# Side-chain changes in a nanobody designed against beta-barrel assembly-enhancing protease

The target is the bacterial beta-barrel assembly-enhancing protease.

Target sequence, possibly a single domain: MSESTRRQKLEQMLAQEPDDPFLQYALAIECAAQGDTPTALDWFEKLTREHPDYIPAYYQYGKLLLQLGHQREAEQVLQRGIREAHRAGELHAAEEMEALLTGLA

Starting nanobody, numbered sequentially along the chain: QVQLVESGGGLVQAGGSLRLSCAASGFTLSSALTYWYRQAPGKEREWVAAISSSRGYTRYADSVKGRFTISRDNAKNTVYLQMNSLKPEDTAVYYCNVFALGSGGRLYEYWGQGTQVTVSA

This is the structural model for those sequences.
Amino acid sequence: MSESTRRQKLEQMLAQEPDDPFLQYALAIECAAQGDTPTALDWFEKLTREHPDYIPAYYQYGKLLLQLGHQREAEQVLQRGIREAHRAGELHAAEEMEALLTGLA
Amino acid sequence: QVQLVESGGGLVQAGGSLRLSCAASGFTLSSALTYWYRQAPGKEREWVAAISSSRGYTRYADSVKGRFTISRDNAKNTVYLQMNSLKPEDTAVYYCNVFALGSGGRLYEYWGQGTQVTVSA
Repeated sequence: MSESTRRQKLEQMLAQEPDDPFLQYALAIECAAQGDTPTALDWFEKLTREHPDYIPAYYQYGKLLLQLGHQREAEQVLQRGIREAHRAGELHAAEEMEALLTGLA
Repeated sequence: QVQLVESGGGLVQAGGSLRLSCAASGFTLSSALTYWYRQAPGKEREWVAAISSSRGYTRYADSVKGRFTISRDNAKNTVYLQMNSLKPEDTAVYYCNVFALGSGGRLYEYWGQGTQVTVSA
């Protein structure tokens, strides 16, 4: 199945469940993989705003921002993600985001 | 190693019931999207039902609404398809299809090998 077909399938699924955080996340990842960075960033922003307890989003959002050279924004996203991961007891996720921040120092 | 194993198919008379199971190993279904598809001989594979990852929202094709129920048992890492009021046109191989997160947070798609359901008149 081609990448464009994979994105189309995700968009069709999301149209049926527009508030599903897993589908929003999957679409953001696919858009980023295709080089559609503006769309990926829009979905990550919406996802973290509307589903702050969806921990996987913060690592990937922050990583994308770092790849774009947006260091200040990436730090803010990763720091928020660390707080949300600790609140949820997701210690491995918090450690992964802390490692990304340490690499910035 | 990732595996999806369907079971619970068989021969049943019209009006009867079956429960299909899709058991996963190598990843957690509670963090995955699970679909049931079916394929009758000479026809394209068609979507039947879906259960969302964390929220457990369910959706059904019109042809099965009110007769089929998808559910998930997170403790057993298994998704079920309860099929009631079966009709001969439900005869097909039924497949479990899962989207799960892999390394790097990327989405991977998995398919089971299928289980045969045959509904006699």

All structures and effects described here come from computation, and none from experiment.

## Leu101 to Arg

With Leu101 changed to Arg in CDR3, interaction with the target is predicted to be disfavoured. The leucine rests against the target's Phe22 and Tyr25, whereas the arginine design cannot be placed on the target with confidence. A charged group may be unwelcome on this aromatic surface, but without a reliable structure that remains a guess.

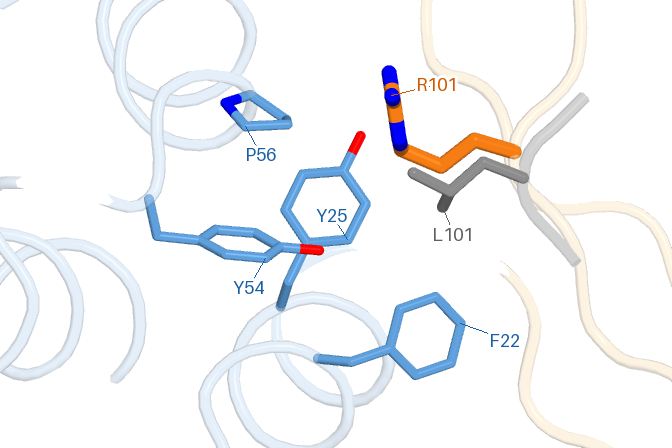
Leu101 to Arg near target Phe22, Tyr25, Tyr54 and Pro56, with the old side chain gray, the new one orange and target residues blue. Only one of the repeated predictions is pictured each time, with dashes for its possible hydrogen bonds; the text follows the consensus of the predictions, so the two can differ.

## Gly105 to Phe

If Gly105 in CDR3 becomes Phe, affinity will probably increase greatly. Glycine offers only a backbone hydrogen bond to the target's Tyr25. Phenylalanine keeps it, bonds through its backbone to Gln60 as well, and lays its ring against Pro56, Tyr59 and Ala93 of the target. The likely lesson is that a glycine can leave nearby nonpolar surface unused. Elsewhere, the binder's Tyr37 and Asn97 pick up target Lys9. This becomes the best design so far, and Phe105 is carried forward.

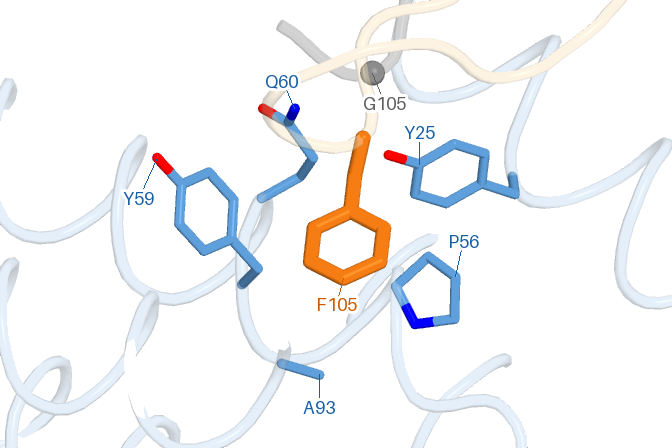
Gly105 to Phe, with target Tyr25, Pro56, Tyr59, Gln60 and Ala93.

## Leu107 to Trp

Changing Leu107 to Trp in CDR3 gives weaker computed binding than the best design so far. Leucine sits on the target's Phe22 and Ala26, and tryptophan extends to Arg6, Leu10, Ile29 and Glu30 too. However, the nanobody shifts, its Tyr35 and Tyr37 leaving target Lys9 and its Leu33 leaving Met13. The larger ring seems to find room at its neighbours' expense, so Leu107 stays.

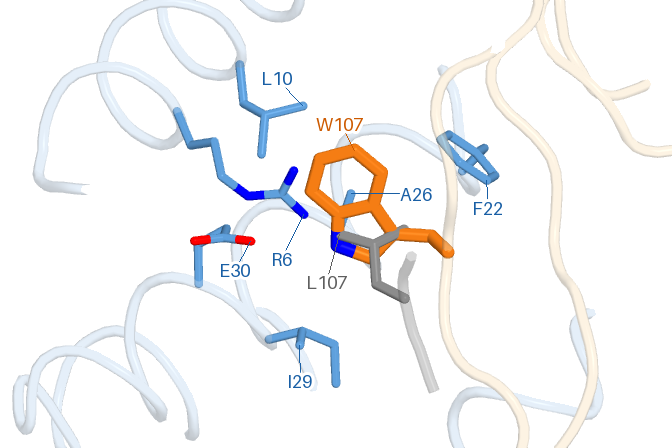
Leu107 to Trp, with target Arg6, Leu10, Phe22, Ala26, Ile29 and Glu30.

## Phe99 to Tyr

With Phe99 changed to Tyr in CDR3, predicted binding stays about level. The ring remains on the target's Arg6 and exchanges Lys9 and Phe22 for Leu10. The binder's Leu107 gains contact with target Tyr25 and Ile29, while its Asn97 loses the hydrogen bond to Lys9. Gains and losses appear to cancel, and the change is not adopted.

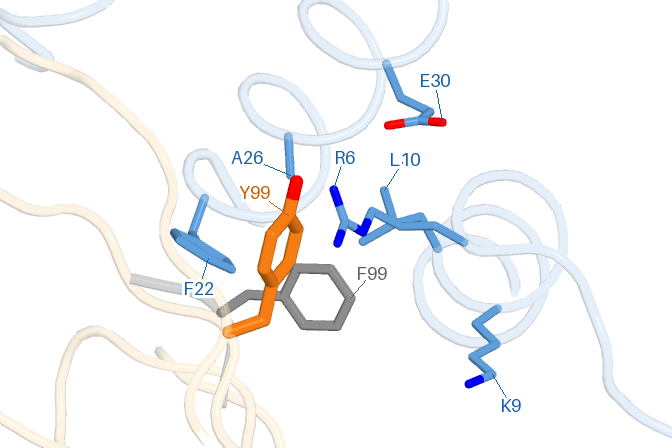
Phe99 to Tyr, with target Arg6, Lys9, Leu10, Phe22, Ala26 and Glu30.

## Ser31 to Tyr

Under the Ser31 to Tyr change in CDR1, the modelled interaction is strongly disfavoured. Either side chain only grazes the target's Phe22, and the contacts do not explain so large a drop. Serine is retained.

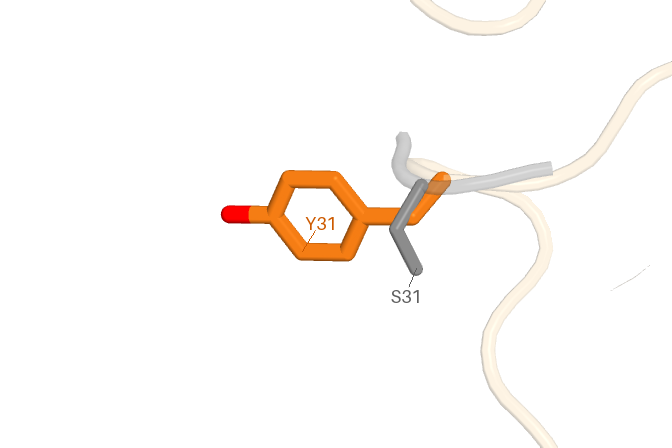
Ser31 to Tyr, with no target residue near enough to draw.

## Tyr35 to Phe

If Tyr35 in CDR1 becomes Phe, affinity will probably decrease. Without its hydroxyl, the ring lies against the target's Met13 instead of Lys9. The binder's Leu33 also loses Met13, and its Leu101 loses target Phe22. The hydroxyl may help orient the ring, although no hydrogen bond from it is seen. Tyr35 stays.

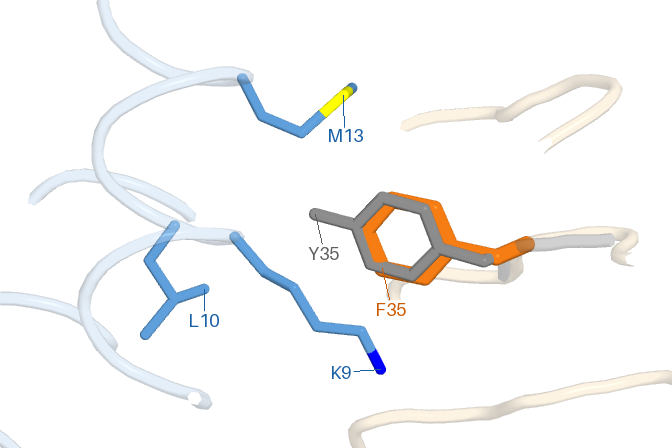
Tyr35 to Phe, with target Lys9, Leu10 and Met13.

## Arg59 to Tyr

The computed result of changing Arg59 to Tyr in CDR2 is weaker binding. Like arginine, tyrosine touches the target's Met13 and Gln16, and it adds hydrogen bonds to Glu17 and the Met13 backbone. Meanwhile the binder's Tyr35 and Tyr37 come off target Lys9. New hydrogen bonds evidently need not outweigh losses elsewhere, and the change is dropped.

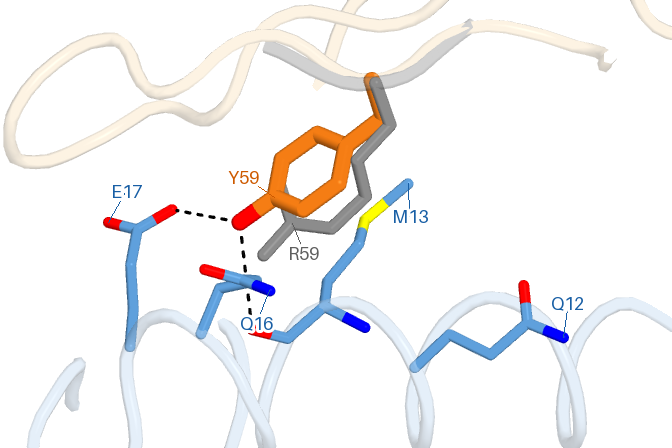
Arg59 to Tyr, with target Gln12, Met13, Gln16 and Glu17 and the old binder overlaid on the new pose.

## Tyr57 to Ser, Phe99 to Val and Ala100 to Ser

When Tyr57 becomes Ser in CDR2, and Phe99 becomes Val and Ala100 becomes Ser in CDR3, predicted binding goes down. Ser57 stays against the target's Glu17 and adds a hydrogen bond to it. Val99 gives up the ring's contacts with target Arg6 and Lys9 and only brushes Phe22, as residue 100 does before and after. Target Lys9 also loses its hydrogen bond to the binder's Asn97 and its salt bridge to Glu109. Shrinking residue 99 is a plausible cause, but the three effects cannot be separated. None of these changes is kept.

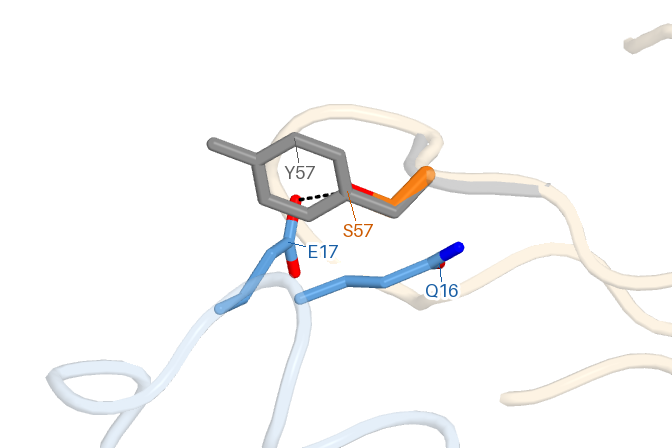
Tyr57 to Ser, with target Gln16 and Glu17 and the old binder overlaid on the new pose.

## Arg59 to Leu

With Arg59 changed to Leu, interaction is expected to be disfavoured. Leucine preserves the contacts with the target's Met13 and Gln16 and adds Gln12, though the binder's Leu101 slips off target Phe22. A purely nonpolar side chain may be a poor match for a site lined with glutamines and close to target Glu17. Arginine stays.

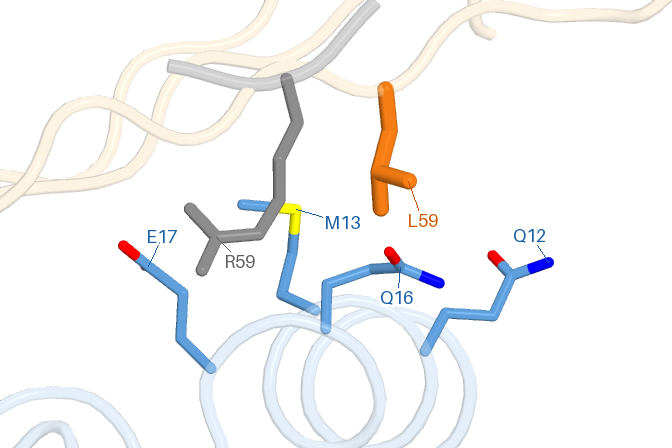
Arg59 to Leu, with target Gln12, Met13, Gln16 and Glu17.

## Arg59 to Thr

If Arg59 becomes Thr, affinity will probably fall. The shorter side chain touches the target's Gln16 but no longer Met13. Tyrosine, leucine and threonine differ widely in shape yet all remove a positive charge, which suggests that a long, basic side chain suits this position. Threonine is not adopted.

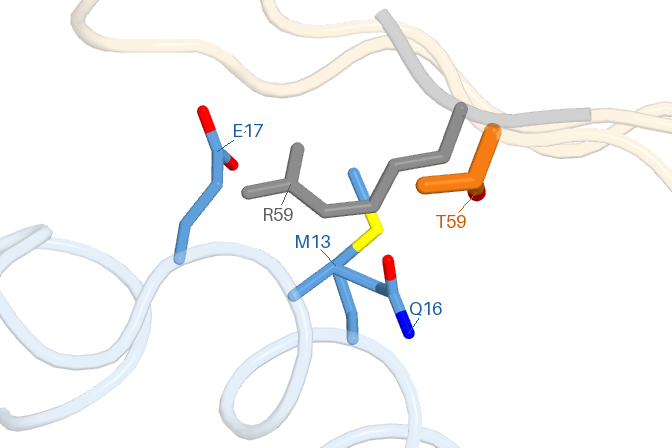
Arg59 to Thr, with target Met13, Gln16 and Glu17.

## Ser31 to Arg

For Ser31 to Arg, the computation gives weaker binding. Arginine, like serine, hardly meets the target's Phe22 and finds no partner for its charge. The contacts reveal no cause for the decline, and serine remains.

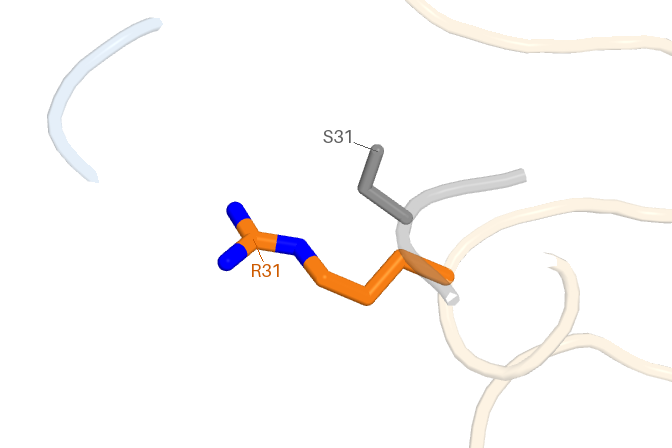
Ser31 to Arg, with no target residue in drawing range.

## Asn97 to Trp

When Asn97 in CDR3 becomes Trp, predicted binding goes up. A hydrogen bond to the target's Lys9 gives way to packing against both Arg6 and Lys9. Arginine and lysine have long hydrocarbon stems and positive tips, both of which can interact well with an aromatic face, and this may explain the gain. The binder's Phe99 also trades target Lys9 for Leu10, and its Ser54 gains a backbone hydrogen bond to target Asp20. Trp97 joins Phe105 in the best design so far.

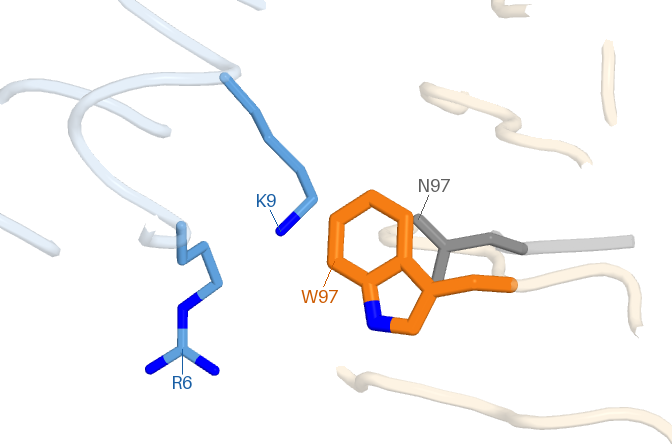
Asn97 to Trp, with target Arg6 and Lys9.

## Ala32 to Ile, Tyr35 to Arg and Gly56 to Arg

With Ala32 changed to Ile and Tyr35 to Arg in CDR1, and Gly56 to Arg in CDR2, the predicted interaction is strongly disfavoured. Residues 32 and 56 go from skimming the target's Phe22 and Glu17, respectively, to having no stable contact. Arg35 lies on target Met13 instead of Lys9, and the binder's Ser54 loses its hydrogen bonds to target Asp20. Repulsion between Arg35 and Lys9 could contribute, but no single change can be blamed. All three are dropped.

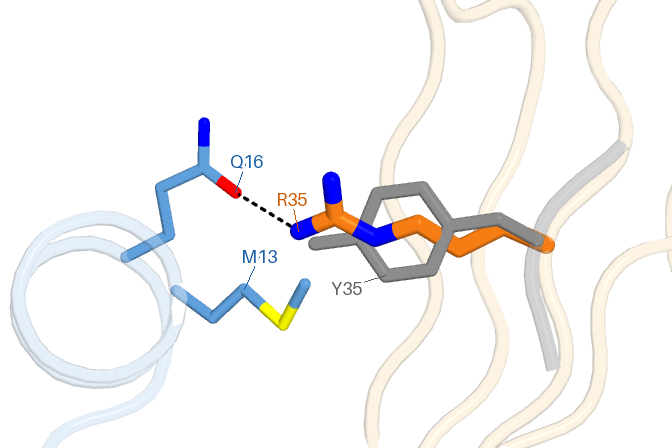
Tyr35 to Arg, with target Met13 and Gln16 and the old binder overlaid on the new pose.

## Gly56 to Ser, Arg59 to Lys and Phe99 to Tyr

If Gly56 becomes Ser, Arg59 becomes Lys and Phe99 becomes Tyr, affinity will probably increase. Ser56 forms a hydrogen bond to the target's Glu17, and the binder's Ser54 switches from Asp20 to that same glutamate. Lys59 loses target Met13 but keeps the positive charge and the hydrogen bond to Gln12 that arginine makes in this design. Tyr99 leaves target Ala26, stays on Arg6 and Leu10, and adds a hydrogen bond to Arg6.

The added hydroxyls appear well matched to these charged partners. Still, Phe99 to Tyr alone was about neutral in an earlier design, and the credit belongs to the set. All three changes enter the best design so far.

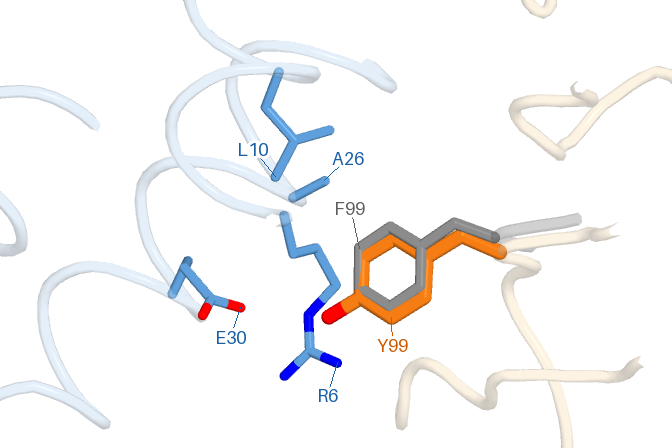
Phe99 to Tyr, with target Arg6, Leu10, Ala26 and Glu30.

## Ser52 to Tyr

Changing Ser52 to Tyr in CDR2 gives much weaker computed binding. Serine forms a hydrogen bond with the target's Glu17, whereas tyrosine lies against Glu17, Asp20 and Leu23 without that bond. The binder's Tyr35 also loses target Lys9, and its Tyr37 loses Glu3 and Lys9. The ring is probably too bulky to hold a hydroxyl where serine does. Ser52 stays.

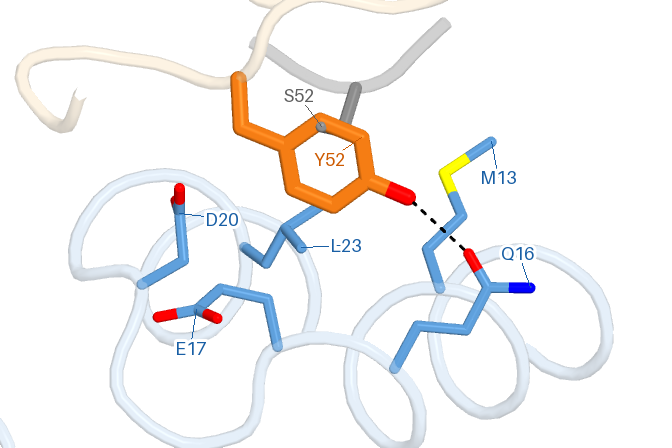
Ser52 to Tyr, with target Met13, Gln16, Glu17, Asp20 and Leu23.

## Leu107 to Trp, with Trp97 and Tyr99 present

When Leu107 becomes Trp in this design, predicted binding drops steeply. Leucine here nestles among the target's Phe22, Tyr25, Ala26 and Ile29, while tryptophan yields no trustworthy placement of the nanobody. Together with the earlier shift, this suggests that leucine already fills the available space, and it is retained.

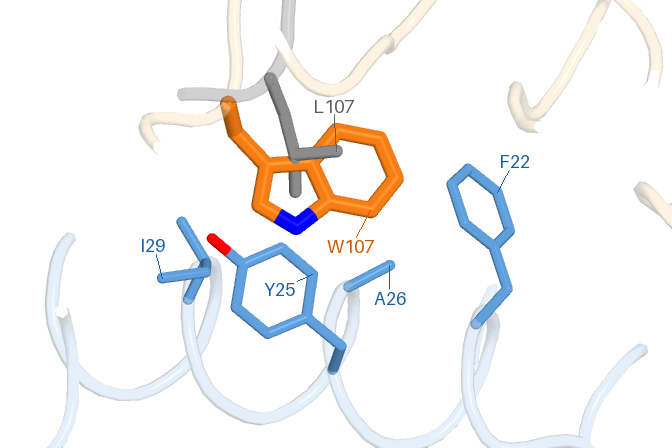
Leu107 to Trp, with target Phe22, Tyr25, Ala26 and Ile29.

## Ser31 to Tyr, with Trp97 and Tyr99 present

Under the Ser31 to Tyr change in this design, the modelled interaction is disfavoured. Both residues again make only glancing contact with the target's Phe22. Larger side chains might disturb CDR1 itself, but the contacts offer no evidence of this. Serine stays.

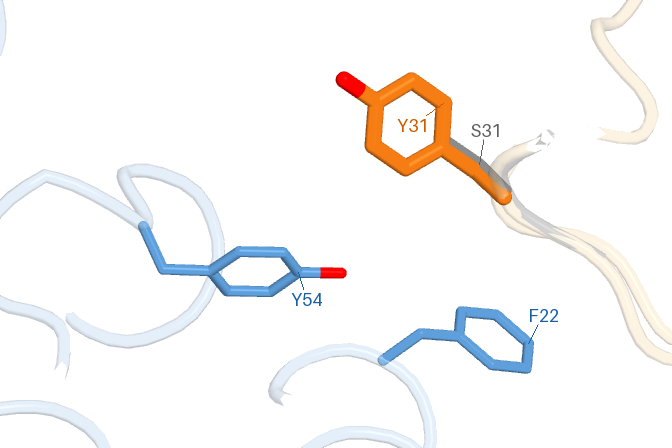
Ser31 to Tyr, with target Phe22 and Tyr54.

## Trp97 to Met

If Trp97 becomes Met, affinity will probably decrease. Tryptophan rests on the target's Lys9, but methionine makes no lasting contact, and the binder's Tyr35 and Tyr37 lose Lys9 too. Since tryptophan also outperforms asparagine, its broad aromatic face seems to matter more than nonpolar character alone. Trp97 is kept.

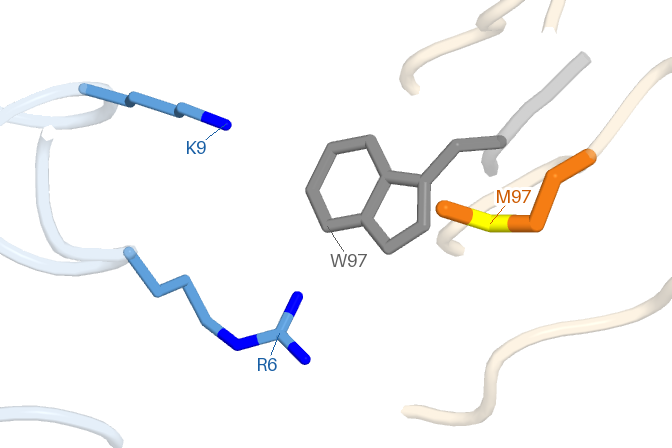
Trp97 to Met, with target Arg6 and Lys9.

## Ser31 to Asn, Tyr35 to Leu and Ser56 to Leu

For Ser31 to Asn, Tyr35 to Leu and Ser56 to Leu together, computed binding is weaker. Residue 31 still scarcely reaches the target's Phe22, and Leu35 keeps contact with target Lys9, although the binder's Tyr37 and Trp97 lose it. Leu56 touches target Glu17 but cannot replace serine's hydrogen bond. These losses may add up, but their separate shares are unknown. None of the changes is carried forward.

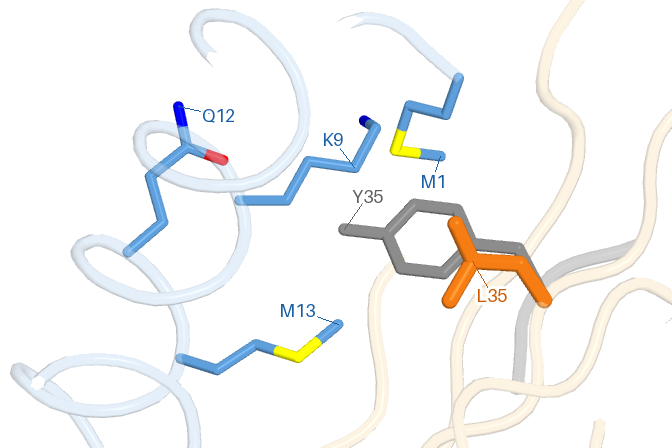
Tyr35 to Leu, with target Met1, Lys9, Gln12 and Met13.

## The final design

The best design overall carries Gly56 to Ser, Arg59 to Lys, Asn97 to Trp, Phe99 to Tyr and Gly105 to Phe. It is predicted to bind far better than the starting nanobody, and its interface is modelled with confidence.

Final sequence: QVQLVESGGGLVQAGGSLRLSCAASGFTLSSALTYWYRQAPGKEREWVAAISSSRSYTKYADSVKGRFTISRDNAKNTVYLQMNSLKPEDTAVYYCWVYALGSGFRLYEYWGQGTQVTVSA

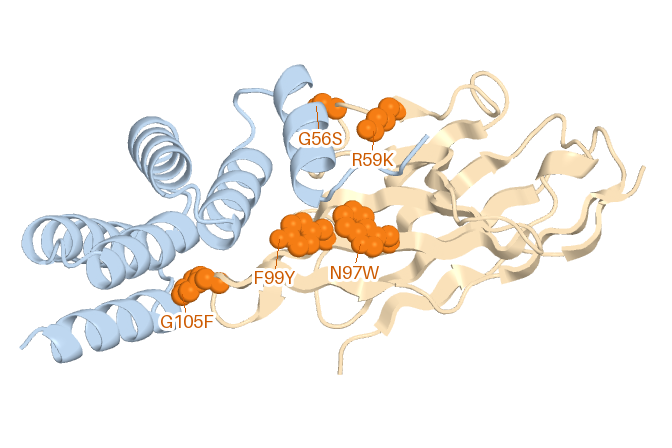
The whole final complex, with the target pale blue, the binder pale orange and side chains that differ from the start as orange spheres.

## What this target wants from a binder

The predictions favour nonpolar CDR3 side chains sized to their sites. Phe105 covers the target's Pro56, Tyr59, Ala93 and Glu96 while its backbone bonds to Tyr25 and Gln60. Leu107 fits among target Phe22, Tyr25, Ala26 and Ile29.

Around the target's Arg6 and Lys9, the predictions favour aromatic residues: Trp97, Tyr35, the framework residue Tyr37, and Tyr or Phe at 99. The binder's Glu109 adds a salt bridge to Arg6. In CDR2, small hydroxyl-bearing side chains appear to suit the target's acidic loop, with Ser52, Ser54 and Ser56 bonding to Glu17 and Ser53 to Asp20. Beside them, Tyr57 lies across target Met13, Gln16 and Glu17, and position 59 seems best filled by Lys or Arg facing Gln12.

The predictions argue against extra bulk at binder positions 31, 52 and 107, arginine at 101, a neutral residue at 59, and replacing Tyr35 or Trp97. Several changes that add local contacts also loosen the hold on target Lys9 and lower the predicted affinity, so each change is best judged across the whole interface.